The target is a FERM domain-containing protein from Entamoeba histolytica: MTKVVTMRIRFPKTYPVIYKTLRVDGELTVKASIEFIAEALHMPPEDGIGLYLPSAKKWLDNGTTLATYQEDIGEEVCLIHF

The starting binder is an antibody Fv: VH: QVQLVQSGAEVKKPGASVKVSCKASGYTFTDYSIHWVRQAPGQGLEWMGNIFRSEGLTNYAEKFKNRVTMTRDTSISTAYMELSRLRSDDTAVYYCARPGDKTGFLYWGQGTLVTVSS VL: DIVMTQSPLSLPVTPGEPASISCRSSQNLSEIDVDNGVEWYLQKPGQSPQLLIYKTSNRLSGVPDRFSGSGSGTDFTLKISRVEAEDVGVYYCFQMGLLSVTFGQGTKVEIK

The site comprises a helix bearing E35, F36, E39 and A40, the following loop from H42, and a strand from K20 to D25. VH mainly meets the helix and loop, while VL reaches from the strand to H42. Binder residues carry a VH or VL prefix and are numbered sequentially along each chain; unprefixed residues are the target's. All structures are modeled, and every verdict on binding is a prediction drawn from them, not a measurement. Each mutant is compared with its parent, the best design so far.

Modeling VH G104E suggests poorer binding. The CDR-H3 glycine only grazes H42, and the mutant has no reliable pose. Placing an acid near E39 may be the difficulty.

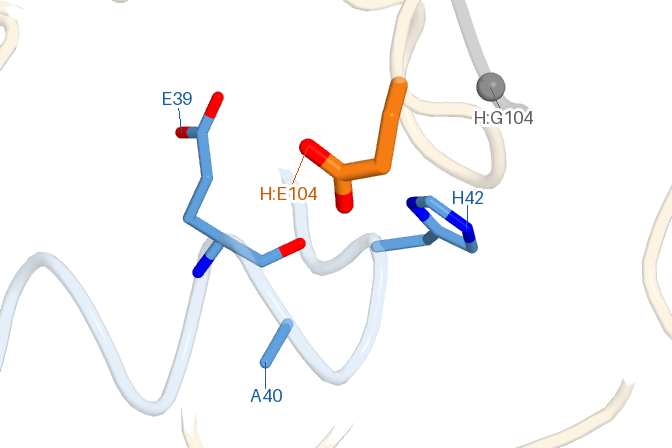
VH G104E near target E39, A40 and H42, with the old side chain gray, the new one orange and target residues blue. Here and below, any dashes link polar atoms that lie close in one sampled model; a bond that most other predictions lack is treated as absent in the text.

Carrying VH F52E+G104N, the binder is predicted to be greatly impaired. VH F52 in CDR-H2 rests against E35 and F36, and the mutant cannot be placed with confidence. Glutamate there plausibly trades nonpolar packing for repulsion from E35, although the asparagine may contribute.

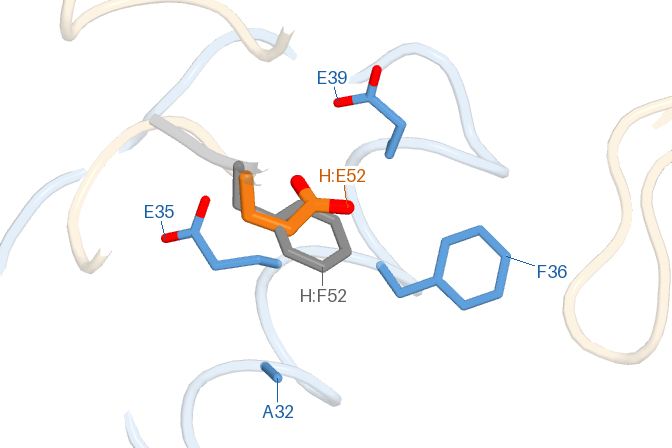
VH F52E beside target A32, E35, F36 and E39.

VL L98I is predicted to be highly unfavorable for binding. This CDR-L3 leucine nestles between strand and helix against L22, F36 and I37; with isoleucine, no dependable pose emerges. The two are isomers, so shape probably matters: isoleucine branches closer to the backbone.

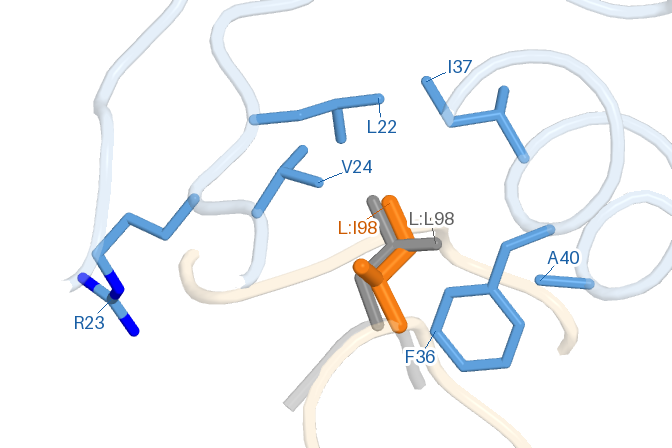
VL L98I among target L22, V24, F36 and I37.

With VL I32Y, predicted affinity goes up. The CDR-L1 isoleucine scarcely reaches R23, whereas tyrosine lies against T21 and R23 and forms a backbone-to-backbone hydrogen bond with R23. The broad ring seems to suit the strand surface and may hold the backbones together. This mutant becomes the parent.

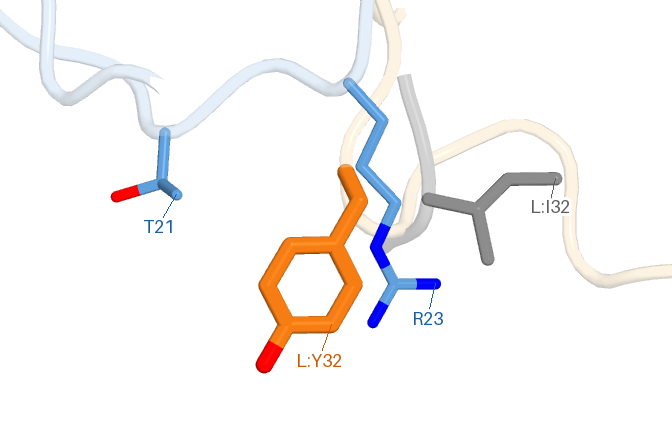
VL I32Y beside target T21 and R23.

The binder is altered by VH R53S+T58A, and its predicted grip loosens sharply. In CDR-H2, VH R53 forms salt bridges with E35 and D47, touches P45 and hydrogen-bonds to the E46 backbone, while VH T58 merely brushes L28. The mutant's placement is uncertain. Losing a positive charge beside this acidic patch is the likelier cause, though neither mutation is tested alone.

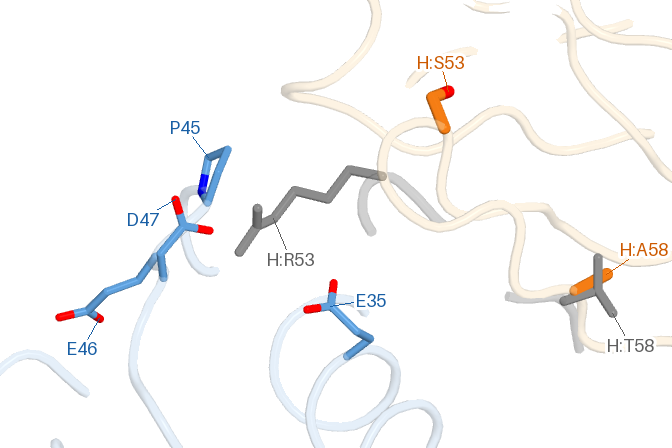
VH R53S+T58A with target E35, P45, E46 and D47.

Modeling VH E55L + VL L99E suggests much poorer binding. VH E55 hardly meets K31, but VL L99 in CDR-L3 covers V4, R23, V24 and D25. No trustworthy pose results, perhaps because the new glutamate brings charge to a partly nonpolar surface beside D25.

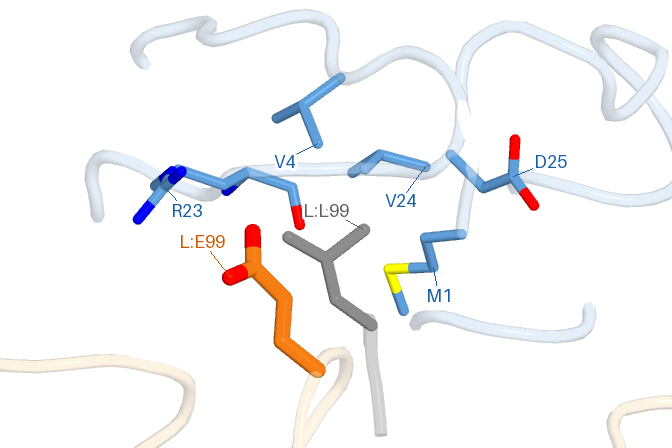
VL L99E near target V4, R23, V24 and D25.

Carrying VH F52Y + VL L99M, the binder is predicted to bind less well than the parent. Tyrosine keeps the packing against E35 and F36 and adds E39, but methionine retains only R23. Elsewhere VH K102 gains contact with H42 and M43, while VL M96 leaves F36 and VH K65 loses a salt bridge. Thinner coverage of the strand may outweigh the gains.

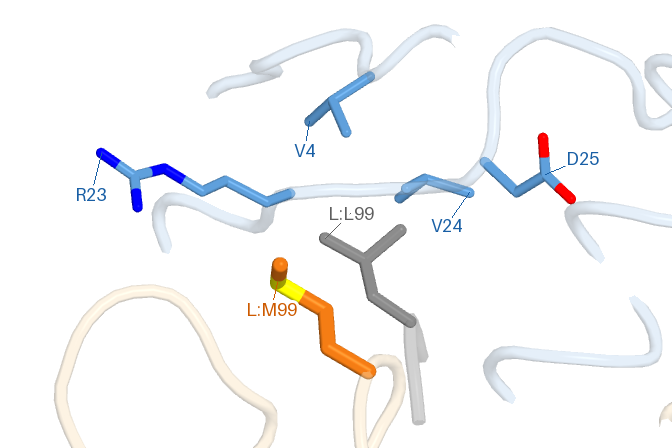
VL L99M near target V4, R23, V24 and D25.

VH F52W+S54N is predicted to be strongly unfavorable. In the parent both residues lean on E35, and VH S54 also hydrogen-bonds to it. The mutant has no settled pose. Both replacements are larger, so crowding against the helix is a reasonable guess.

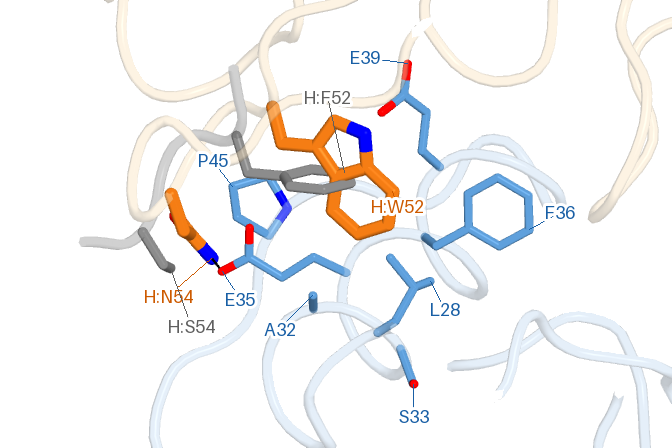
VH F52W+S54N with target A32, E35, F36, E39 and P45.

With VH N59G + VL Y32Q, predicted affinity drops steeply. The mutations remove a CDR-H2 side chain that touches F36 and the ring that covers T21 and R23. The binder can no longer be positioned reliably, and either loss could be responsible.

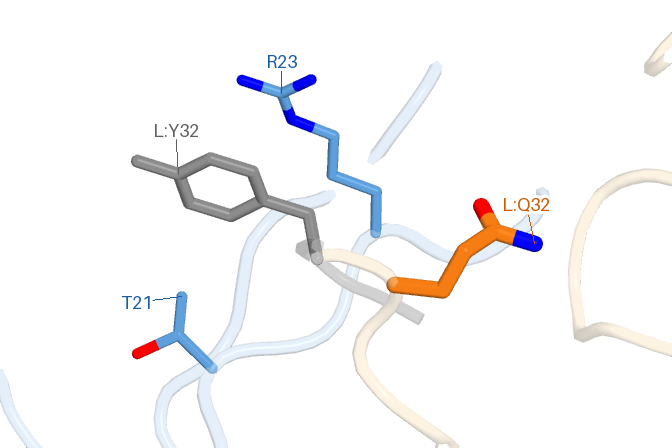
VL Y32Q beside target T21 and R23.

The binder is altered by VL L98F, and its modeled hold becomes far weaker. Leucine's fit against L22, F36 and I37 gives way to an uncertain pose. Together with the isoleucine result, this suggests a recess that accepts neither extra bulk nor different branching; hydrophobicity alone is not enough.

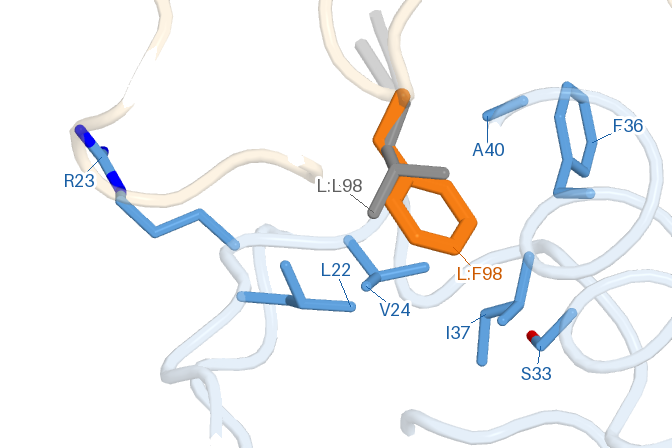
VL L98F among target L22, F36, I37 and A40.

Modeling VH H35Y+G104T suggests better binding. In CDR-H1, tyrosine keeps histidine's hydrogen bond to E39 without its packing, and threonine, like glycine, only skims H42. VH S54 gains a backbone hydrogen bond to E35, but VH R53 loses its salt bridge to E35, and VH T103 and VL N36 lose hydrogen bonds to H42. These contacts do not readily explain the gain, and neither mutation can take sole credit. Both pass into the new parent.

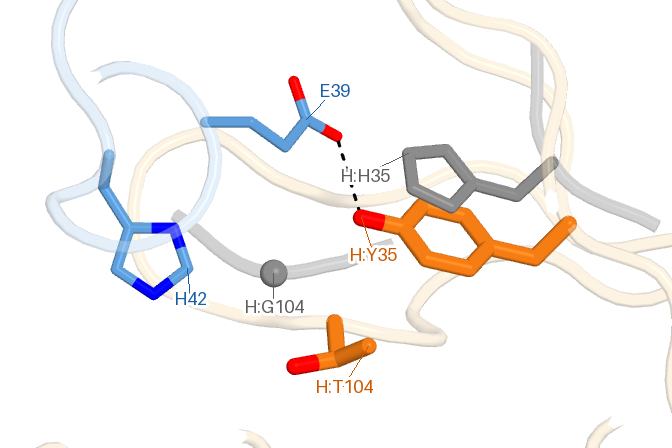
VH H35Y+G104T with target E39 and H42.

Carrying VH L57P + VL L99Y, the binder is expected to be severely impaired. The parent's leucines sit against K31 and A32 on the VH side and the patch around V24 on the VL side; the mutant finds no convincing pose. Proline may distort CDR-H2, and tyrosine may be too large for the strand patch.

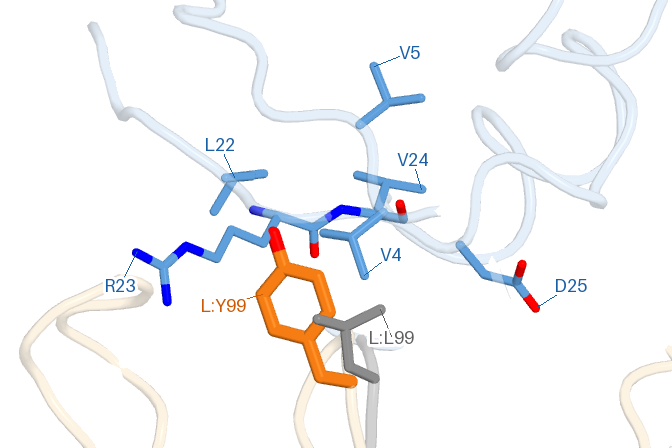
VL L99Y near target V4, R23, V24 and D25.

VH F52L is predicted to be favorable for binding. Leucine touches E35, F36 and E39, just as phenylalanine does in this parent. VH L57 shifts from K31 to E35 and VL Y32 reaches T6, while the VH S54 backbone bond and a salt bridge from VH K65 to D25 disappear. The smaller side chain may let the interface settle more comfortably. This mutant is the new parent.

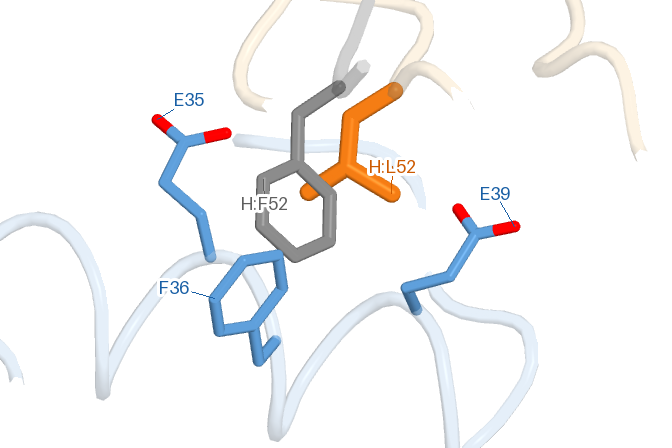
VH F52L against target E35, F36 and E39.

With VH Y35F, predicted affinity goes down. Removing the hydroxyl replaces the hydrogen bond to E39 with simple packing. VH R53 also loses a salt bridge to E39, and VH L52 slips from E35 and E39 toward A32. Since only one group differs, the hydroxyl probably helps anchor VH on the helix.

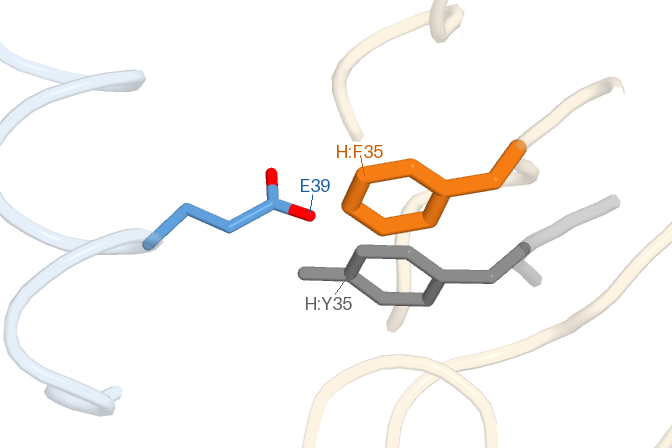
VH Y35F beside target E39.

The binder is altered by VH S54E, and its computed grip is greatly loosened. Serine hydrogen-bonds to E35 and touches P45, whereas the mutant yields no reliable arrangement. Glutamate is longer, cannot ordinarily donate that bond, and probably repels E35.

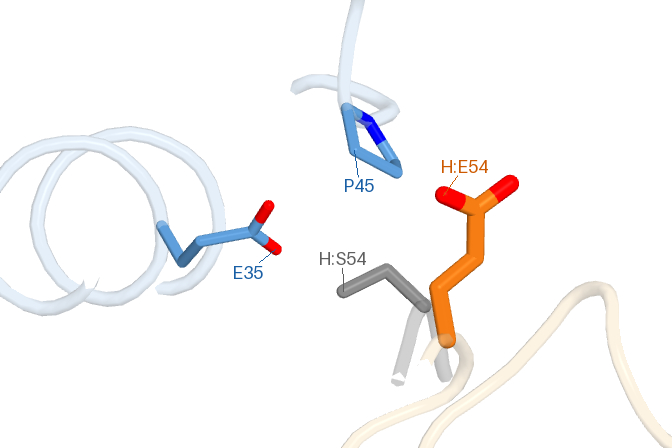
VH S54E near target E35 and P45.

Modeling VL Y32D suggests poorer binding. Tyrosine spans T6, T21 and R23 and bonds to the R23 backbone; aspartate keeps no steady contact, and the VL S30 backbone bond to K20 goes too. An opposite charge near R23 is apparently no substitute for the ring's packing.

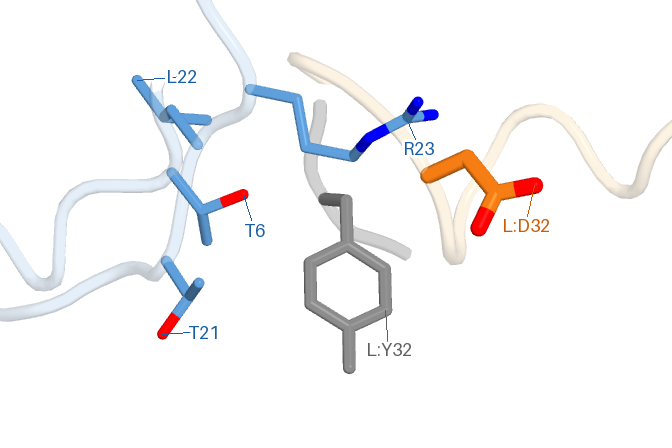
VL Y32D with target T6, T21, L22 and R23.

Carrying VH T58Y + VL N36D, the binder is predicted to bind far less well than the parent. VH position 58 stays marginal, brushing L28 instead of F36. In CDR-L1, asparagine's hydrogen bond to the A40 backbone gives way to one from aspartate to H42, while VH S54 leaves P45 and VL Y32 leaves T6. Losing the amide donor may matter, but the two mutations cannot be separated.

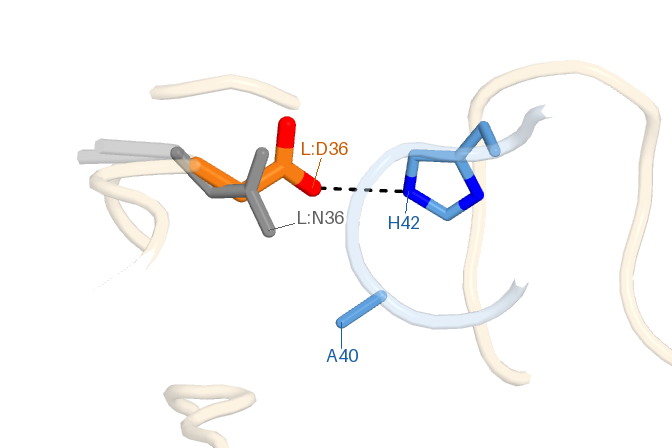
VL N36D beside target A40 and H42.

The best design overall carries VH H35Y+F52L+G104T and VL I32Y, has a confidently modeled interface, and is predicted to bind far better than the start: VH: QVQLVQSGAEVKKPGASVKVSCKASGYTFTDYSIYWVRQAPGQGLEWMGNILRSEGLTNYAEKFKNRVTMTRDTSISTAYMELSRLRSDDTAVYYCARPGDKTTFLYWGQGTLVTVSS VL: DIVMTQSPLSLPVTPGEPASISCRSSQNLSEYDVDNGVEWYLQKPGQSPQLLIYKTSNRLSGVPDRFSGSGSGTDFTLKISRVEAEDVGVYYCFQMGLLSVTFGQGTKVEIK

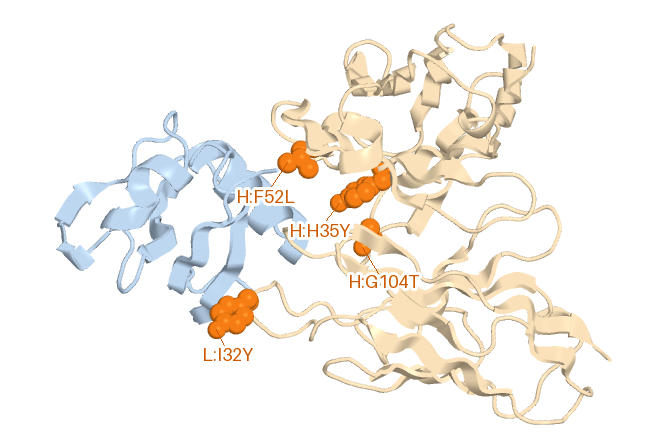
The whole final complex, with the target pale blue, the binder pale orange and side chains that differ from the start as orange spheres.

Along the helix, the predictions favor hydrogen-bond donors and positive charge facing the acids: VH S33, VH Y35 and VH R53 at E39, and a small VH S54 at E35. Nonpolar packing around F36 complements them, with leucine preferred to phenylalanine at VH 52 and retained at VH 57. Threonine at VH 104 is supported only in company with VH Y35.

Along the strand, they favor tyrosine at VL 32 and specifically leucine at VL 98. Paired mutants argue more tentatively for leucine at VL 99 and for asparagine at VL 36, facing the A40 backbone. The predictions disfavor acids at VH 54, VH 104 and VL 32, removal of the VH Y35 hydroxyl, and extra bulk or altered branching at VL 98.